Scientist: The target is a DUF4393 domain-containing protein from Bacteroidales: MKKENVIEKGMVAIKGITAMIPVLGGTLTSVWSDIDAIQAKRKHERLEEFYLSLEMEVQKIKEQINESYINQPDFLDVFEQTARHIVNERKEEKRILFRNILLSSITAKECSYDKTEKYLRILEQMNGLELLILRILQNPSEFNRQNGEKIKDPNAPTPGYRNLIIYTRTYFFIEMLSELLNAAQEDVAESIYYLESNRLIVDNVSLSKLQTNGHPIRTLEDKLTSKGKDLIAFIIR

The starting binder is this nanobody: QLQLVESGGGLVQAGGSMRLSCAASRNTSFLYMGWHRQAPGKQRELVAKIAIFGIDYADSVKGRFTISRDNTKNTVYLQMNSLKVEDTAVYYCAALISNDDDDYWGQGTQVTVSS

Modelled complex:
């Protein structure tokens, strides 16, 4: 894309967003202008995509926006942080999640700079495996069913998994996630420590549910904290 | 490297149906799998994808196209119903795995809808 086309699309989106949220006009322009010349093309493309998609999404939710919050300095700070995270994020799927956190923050019943900033920071350091683990823990049975029932139904004779589940070691929990994700157990364990350290999942997940005769997949149920559920609600739009 | 192989394209009359398949060579830890298309003289556009937390469809195909996935076969399907002439395009399978930054792309399969 020629430089002139990139600038024109950015300015169109800035005008559109500014018409809907006037307080953002200066910040939108400032973040656009501050992009470092090194990798400037890629970073402008990421920011352009964010601005265009933000304009479209704000139009969809404009009746739900907390008008008191969007006129506060806290919102300007959250917006700038979101934009800077997006500029530096290589994965498109993760850039979408940053945008969704911003959108959720302005439609939430309790809009909070501290909470939103924390969620942006947590997401920034998440890798794809941690995102997939959160997806699984949101509804393990549904994910298992949609993914070929790799964790077998307890009504069929499946001696190996029944024994593992009954006795509740961390490696069993990690082994089941590793199987569902087709990922190395060490990588899964590292991701679990990250999620646990941010209190997105319950402490000591390997021992939190001892189920002597339940379906093996139930070992993964109810592992999200209220914070983990809230973060997921912020990133799902 | 991950390889994506599309199948199922061809010629179909308007109003007809067609199903595309895309088999991945390995690995089921995808951040997304999906379909894009490129009509003559146009930019490639998203058609449908299964992402971590949901399924997205382009507005132009909602209600007519359905994406589904069979992880036991590492395959994503696009069921296309009520086809229109404007659906004529090369359809590309795309995927992103959790530890890569760039999308993987298939070779493309031609879908031609005749009136």
């Amino acid at each position: 894309m020629k430089k002139e086309n990139v600038i024109e699309k950015g300015m169109v989106a800035i005008k559109g967003i500014t018409a809907m949220i006037p307080v953002l006009g200066g910040t939108l322009t400032s973040v656009w202008s501050d992009i470092d010349a090194i990798q400037a093309k890629r970073k402008h493309e990421r920011l352009e995509e964010f601005y265009l998609s933000l304009e479209m999404e704000v139009q969809k939710i404009k009746e739900q926006i907390n008008e008191s919050y969007i006129n506060q300095p806290d919102f300007l700070d959250v917006f700038e942080q979101t934009a800077r995270h997006i500029v530096n994020e290589r994965k498109e799927e993760k850039r979408i999640l940053f945008r969704n956190i911003l959108l959720s923050s302005i439609t939430a019943k309790e809009c909070s700079y501290d909470k939103t900033e924390k969620y942006l920071r947590i997401l920034e350091q998440m890798n794809g495996l941690e995102l997939l683990i959160l997806r699984i823990l949101q509804n393990p049975s549904e994910f298992n069913r949609q993914n070929g029932e790799k964790i077998k139904d307890p009504n069929a004779p499946t001696p190996g998994y029944r024994n593992l589940i009954i006795y509740t070691r961390t490696y069993f929990f990690i082994e089941m996630l590793s199987e569902l994700l087709n990922a190395a157990q060490e990588d899964v364990a590292e991701s679990i420590y990250y999620l646990e350290s941010n209190r997105l999942i319950v402490d000591n997940v390997s021992l939190s549910k001892l189920q002597t005769n339940g379906h093996p997949i139930r070992t993964l149920e109810d592992k999200l904290t209220s914070k983990g559920k809230d973060l997921i609600a912020f990133i799902i739009r | 490297q991950l390889q994506l192989v599309e199948s199922g394209g061809g010629l179909v009359q308007a109003g007809g149906s067609m199903r595309l398949s895309c088999a991945a060579s390995r690995n089921t830890s995808f951040l997304y799998m999906g379909w894009h298309r490129q009509a003559p003289g146009k930019q490639r556009e998203l058609v449908a994808k299964i992402a971590i937390f949901g399924i997205d469809y382009a507005d132009s195909v909602k209600g007519r196209f359905t994406i589904s996935r069979d992880n036991t076969k590492n395959t994503v399907y696009l069921q296309m119903n009520s086809l229109k002439v404007e659906d004529t395009a090369v359809y590309y399978c795309a995927a992103l795995i959790s530890n890569d930054d760039d999308d993987y792309w298939g070779q493309g399969t031609q879908v031609t809808v005749s009136s």

Colleague: Every structure and binding outcome here is predicted by a model, not measured.

Scientist: With residues numbered sequentially along each chain, tell me plainly whether L96E+S98Y in CDR3 helps or harms binding.

Colleague: It is predicted to help. Binder Leu96 has no steady contact, whereas Glu96 forms a salt bridge with target Lys91. Binder Ser98 touches target Gly128 and makes a backbone hydrogen bond to Lys91. The larger tyrosine reaches target Leu129 and Ala183 and hydrogen-bonds to Asp187 and the Ala184 backbone. Either substitution could explain the gain, and both enter the parent sequence, our best design so far.

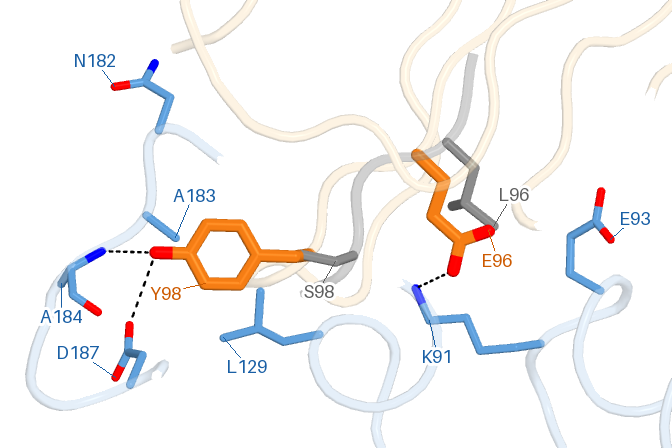
L96E+S98Y near target Lys91, Leu129 and Asp187, with old side chains gray, new ones orange and target residues blue. The close-ups each come from a single predicted structure, whose polar contacts are dashed; the description keeps to bonds found in a majority of the models.

Scientist: Would it bind better or worse after F53Y+Y98R?

Colleague: Far worse, the model predicts, with no reliable placement on the target. Binder Phe53, in CDR2, lies against target Leu131, Arg135, Ile235 and Ile236, a largely nonpolar patch that may not suit an added hydroxyl. Losing the ring at binder position 98 could also be responsible.

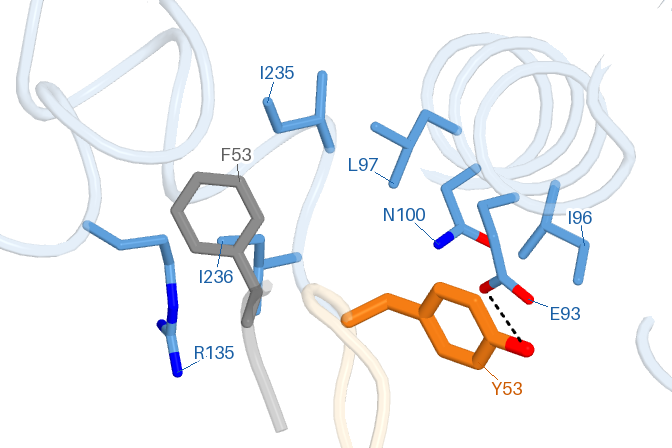
F53Y near target Arg135, Ile235 and Ile236.

Scientist: Is K49H+D101W expected to increase affinity?

Colleague: No, a large decrease is expected. In the parent sequence, Lys49 forms a salt bridge with target Glu93, and Asp101 with target Arg90. The variant's pose is uncertain, but mostly neutral histidine and uncharged tryptophan would presumably forfeit both.

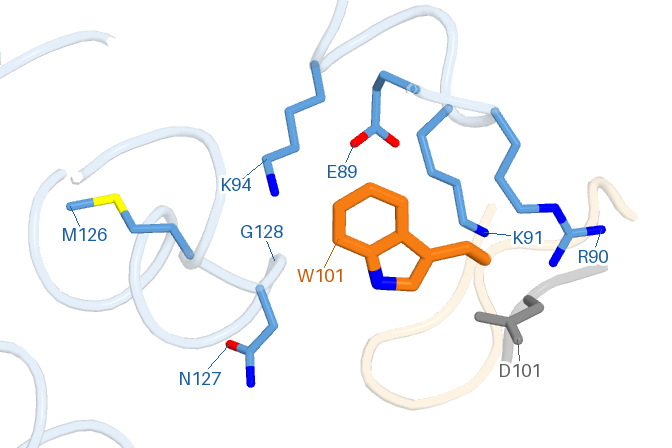
D101W laid onto the earlier design's pose, near target Arg90 and Lys91.

Scientist: Would ordering S29F+I52L give me a better binder?

Colleague: Yes, a better one by prediction. In CDR1, Ser29 hydrogen-bonds to the backbone of target Leu181, while phenylalanine spreads across target Leu132, Phe143, Asn147 and Leu181. Binder Leu52 keeps isoleucine's contacts. Covering that mostly hydrophobic patch is the likelier cause, though this round doesn't isolate it. Both substitutions carry forward.

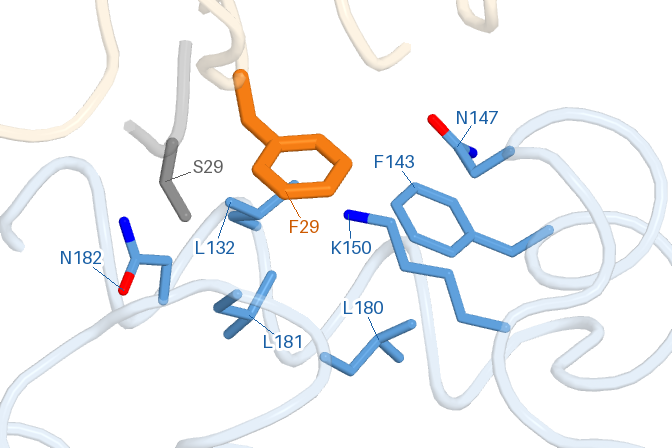
S29F near target Leu132, Phe143 and Leu181.

Scientist: Is K49R+D56E better, worse or the same as the parent sequence?

Colleague: Better, as modelled. Binder Lys49 pairs with target Glu92 and Glu93. Arginine keeps the Glu93 bridge and adds packing against target Ile96, which may be the benefit. Binder Asp56 has no steady partner, and Glu56 approaches the like charge of target Glu57, which doesn't explain a gain. Both join the parent sequence.

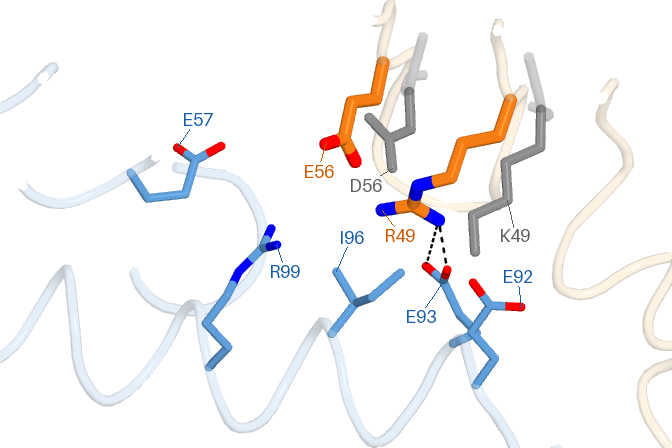
K49R+D56E near target Glu57, Glu93 and Ile96.

Scientist: Does F29V+I97W help or harm?

Colleague: It greatly harms predicted binding. Binder Val29 still meets target Leu132, Phe143 and Leu181, and binder residue 97 only grazes target Lys91 either way. Valine may cover the patch less fully, but the contacts don't clearly explain so large a drop.

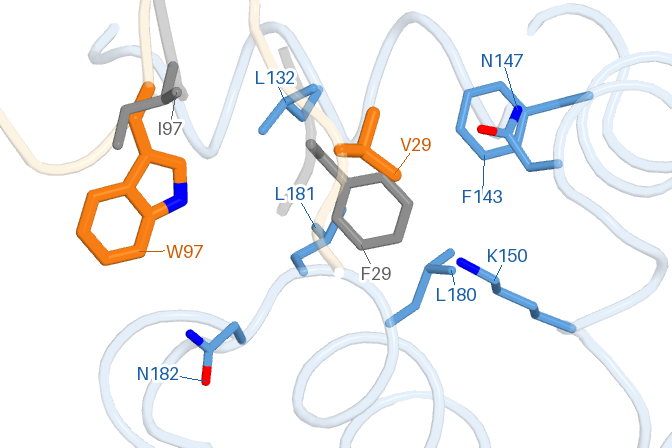
F29V+I97W, with target Leu132, Phe143 and Leu181.

Scientist: Would binding be better or worse after L52R+D101T?

Colleague: Much worse in the prediction, with no dependable pose. Binder Leu52 rests against target Leu131, Leu132 and Arg135, so arginine would plausibly bring charge among leucines and beside another positive residue. Binder Asp101 now only brushes target Arg90 and Lys91, though its charge may still matter.

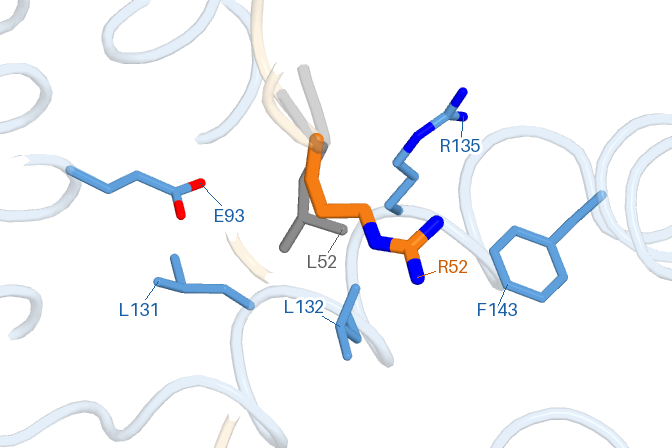
L52R near target Leu131, Leu132 and Arg135.

Scientist: Should I expect higher affinity from L31F+I97G?

Colleague: No, expect a steep fall. Binder Leu31, in CDR1, nestles among target Lys91, Glu93, Gly128 and Leu131, where a ring may not fit. Glycine could also loosen CDR3. Both ideas are inferences, since the model can't place this variant confidently.

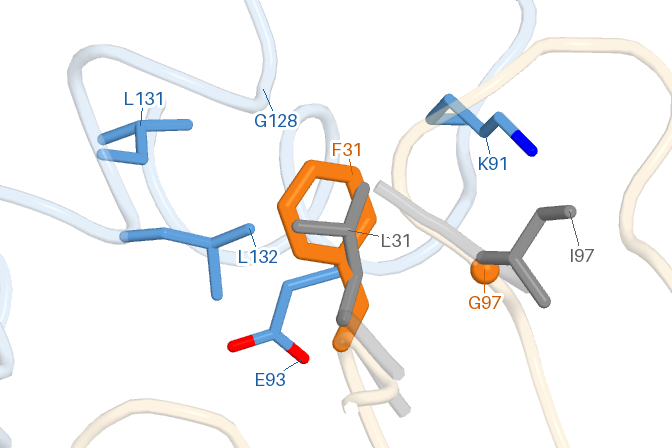
L31F+I97G near target Lys91, Gly128 and Leu131.

Scientist: Would L31W+F53M be a better binder to order?

Colleague: No, it is predicted to be far worse, and its pose is unresolved. Tryptophan may crowd the space binder Leu31 occupies. Flexible methionine also replaces the ring that binder Phe53 sets against target Leu134, Arg135, Ile232, Ile235 and Ile236.

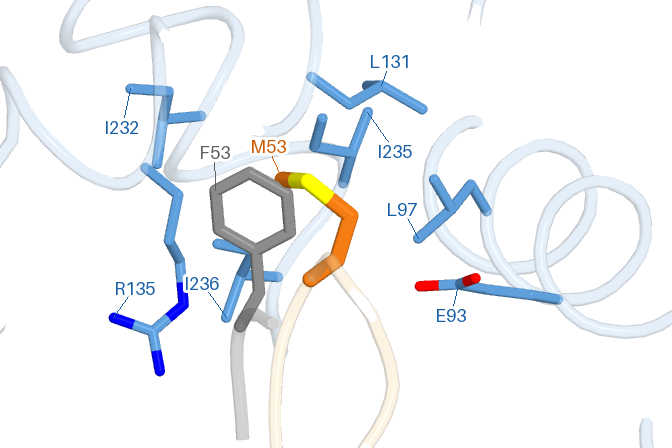
F53M near target Arg135, Ile232, Ile235 and Ile236.

Scientist: How does L52I+Y98S compare with the parent sequence?

Colleague: Its computed binding is far worse. Both substitutions restore starting residues. Binder Ile52 keeps leucine's contacts, while serine at 98 keeps target Gly128 and Leu132 but loses Leu129. Binder Glu96 also stops packing against target Lys91 and Glu92. That points toward the missing tyrosine, without proving it.

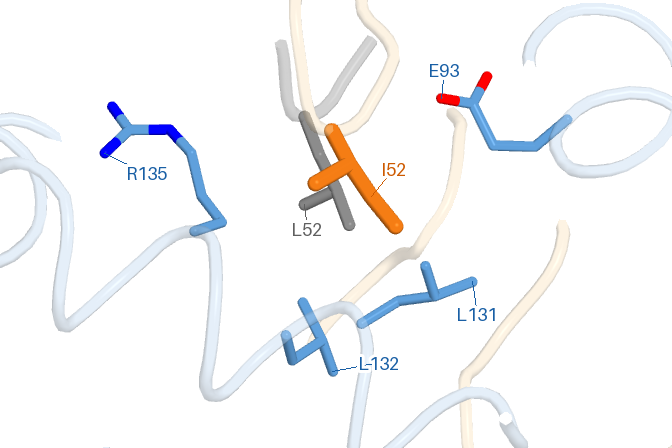
L52I near target Leu131, Leu132 and Arg135.

Scientist: Tell me whether L31F+Y98F helps or harms.

Colleague: It harms predicted binding badly, leaving no trustworthy pose. Binder position 98 keeps its ring and loses only the hydroxyl. I suspect crowding at binder position 31, as with the earlier aromatic replacements, but the hydroxyl could matter too.

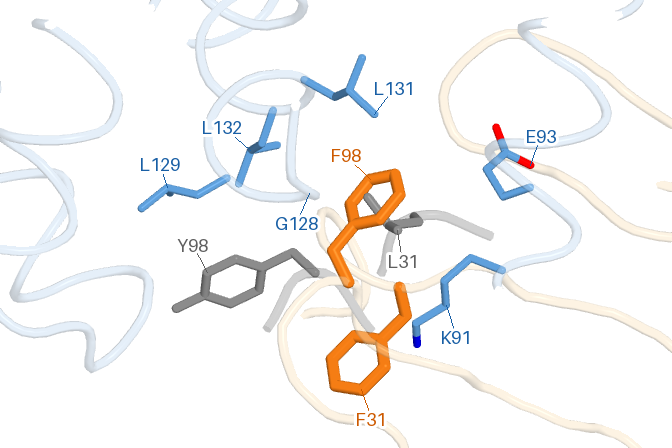
L31F+Y98F near target Gly128, Leu129 and Leu131.

Scientist: Better or worse after Y98R+D100I?

Colleague: Far worse, according to the model. Binder Arg98 still touches target Gly128 and Leu129 but loses Leu132, and may suit these leucines less than a ring does. Binder residue 100 keeps its backbone hydrogen bond to target Lys91 but gives up its negative charge. The bridge from binder Arg49 to target Glu93 also disappears.

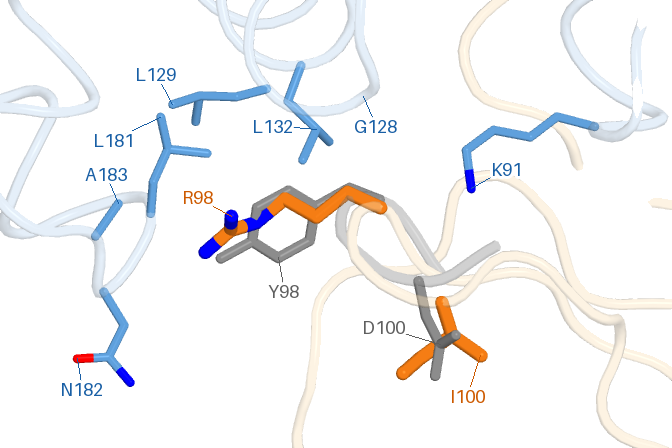
Y98R+D100I near target Lys91, Leu129 and Leu132.

Scientist: Is Y32K+F53M expected to raise affinity?

Colleague: No, a large loss is expected, with no convincing pose. Binder Tyr32 only skims target Glu92 and Glu93, so lysine looks reasonable by charge. Losing the binder's Phe53 ring is a plausible cause, although F53M never appears alone.

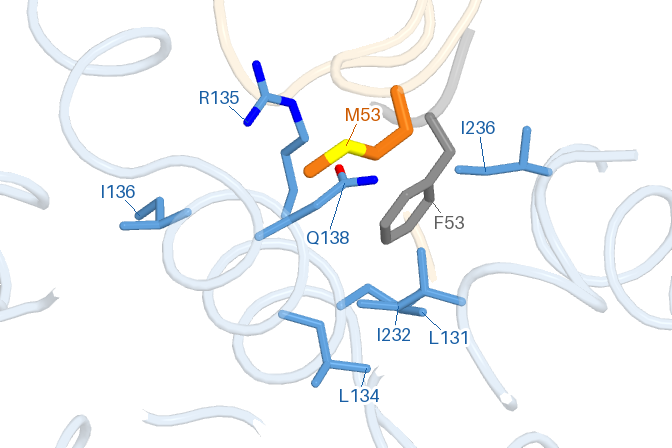
F53M laid onto the earlier design's pose, near target Leu134, Arg135 and Ile232.

Scientist: Would ordering L31M+Y32V improve on what I have?

Colleague: No, the prediction is a much worse binder that can't be placed reliably. Methionine is nonpolar but lacks the branching of binder Leu31, so shape may matter beside target Gly128 and Leu131. Valine at binder position 32 might instead disturb CDR1.

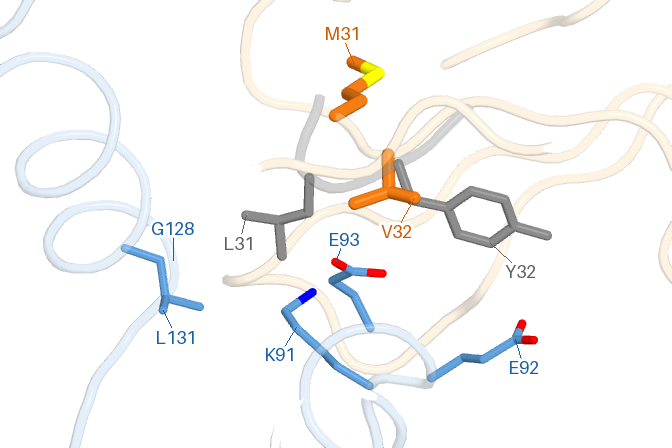
L31M+Y32V laid onto the earlier design's pose, near target Glu93, Gly128 and Leu131.

Scientist: Is Y32W+A51L better, worse or the same?

Colleague: Worse, as predicted. Both binder positions go from glancing contact to real packing, Trp32 against target Glu92 and Leu51 against target Glu93 and Ile96. But binder Arg49 loses its hold on those last two, and binder Phe53 leaves target Ile232. The added bulk seems to displace more useful contacts.

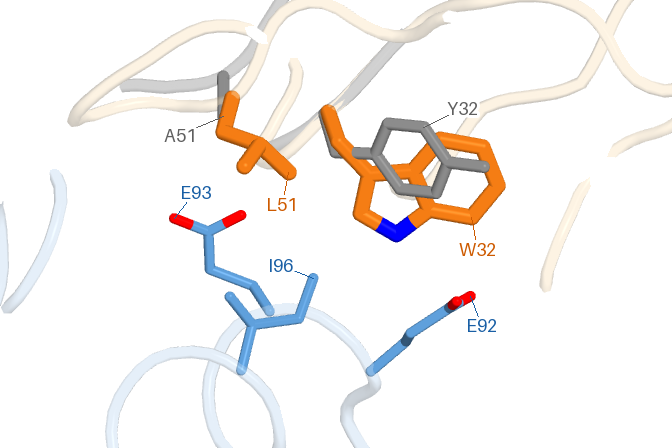
Y32W+A51L near target Glu92, Glu93 and Ile96.

Scientist: Does F53V+D101N help or harm?

Colleague: It harms modelled binding severely. Binder Val53 leaves phenylalanine's patch for target Ile96 and a backbone hydrogen bond to Glu93, perhaps because it is too small to fill the original site. Binder Asn101 gains a backbone hydrogen bond to target Arg90, but binder Arg49 loses its salt bridge.

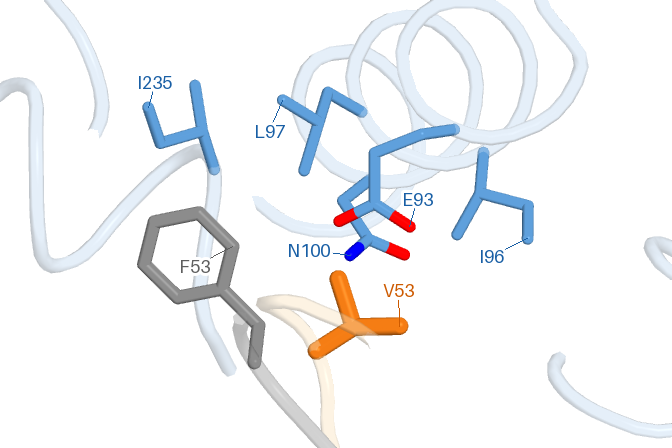
F53V near target Glu93 and Ile96, with the old binder laid onto the new pose.

Scientist: Which design is best overall?

Colleague: The one from round five, carrying S29F+K49R+I52L+D56E+L96E+S98Y. It is predicted to bind far better than the start, with moderate confidence in its interface: QLQLVESGGGLVQAGGSMRLSCAASRNTFFLYMGWHRQAPGKQRELVARIALFGIEYADSVKGRFTISRDNTKNTVYLQMNSLKVEDTAVYYCAAEIYNDDDDYWGQGTQVTVSS

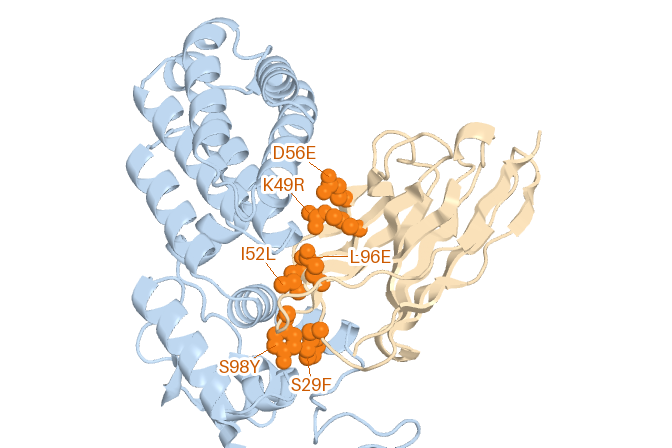
The final complex, with the target pale blue, the binder pale orange and side chains that differ from the start as orange spheres.

Scientist: So what does this target want from a binder?

Colleague: The predictions favor well-fitted hydrophobic side chains. Binder Phe29 covers target Leu132, Phe143 and Leu181, binder Phe53 meets target Ile232, Ile235 and Ile236, and binder Tyr98 lies on target Leu129 and Leu132. Leucines at binder positions 31 and 52 fit around target Leu131. Alongside these, the predictions favor complementary charges, with binder Arg49 at target Glu93 and binder Glu96 near target Lys91.

They disfavor aromatic bulk at binder position 31, arginine at 52 or 98, small residues at 29 or 98, replacing Phe53, and added bulk at 32 and 51. Every substitution comes paired with another, so each of these preferences remains an inference.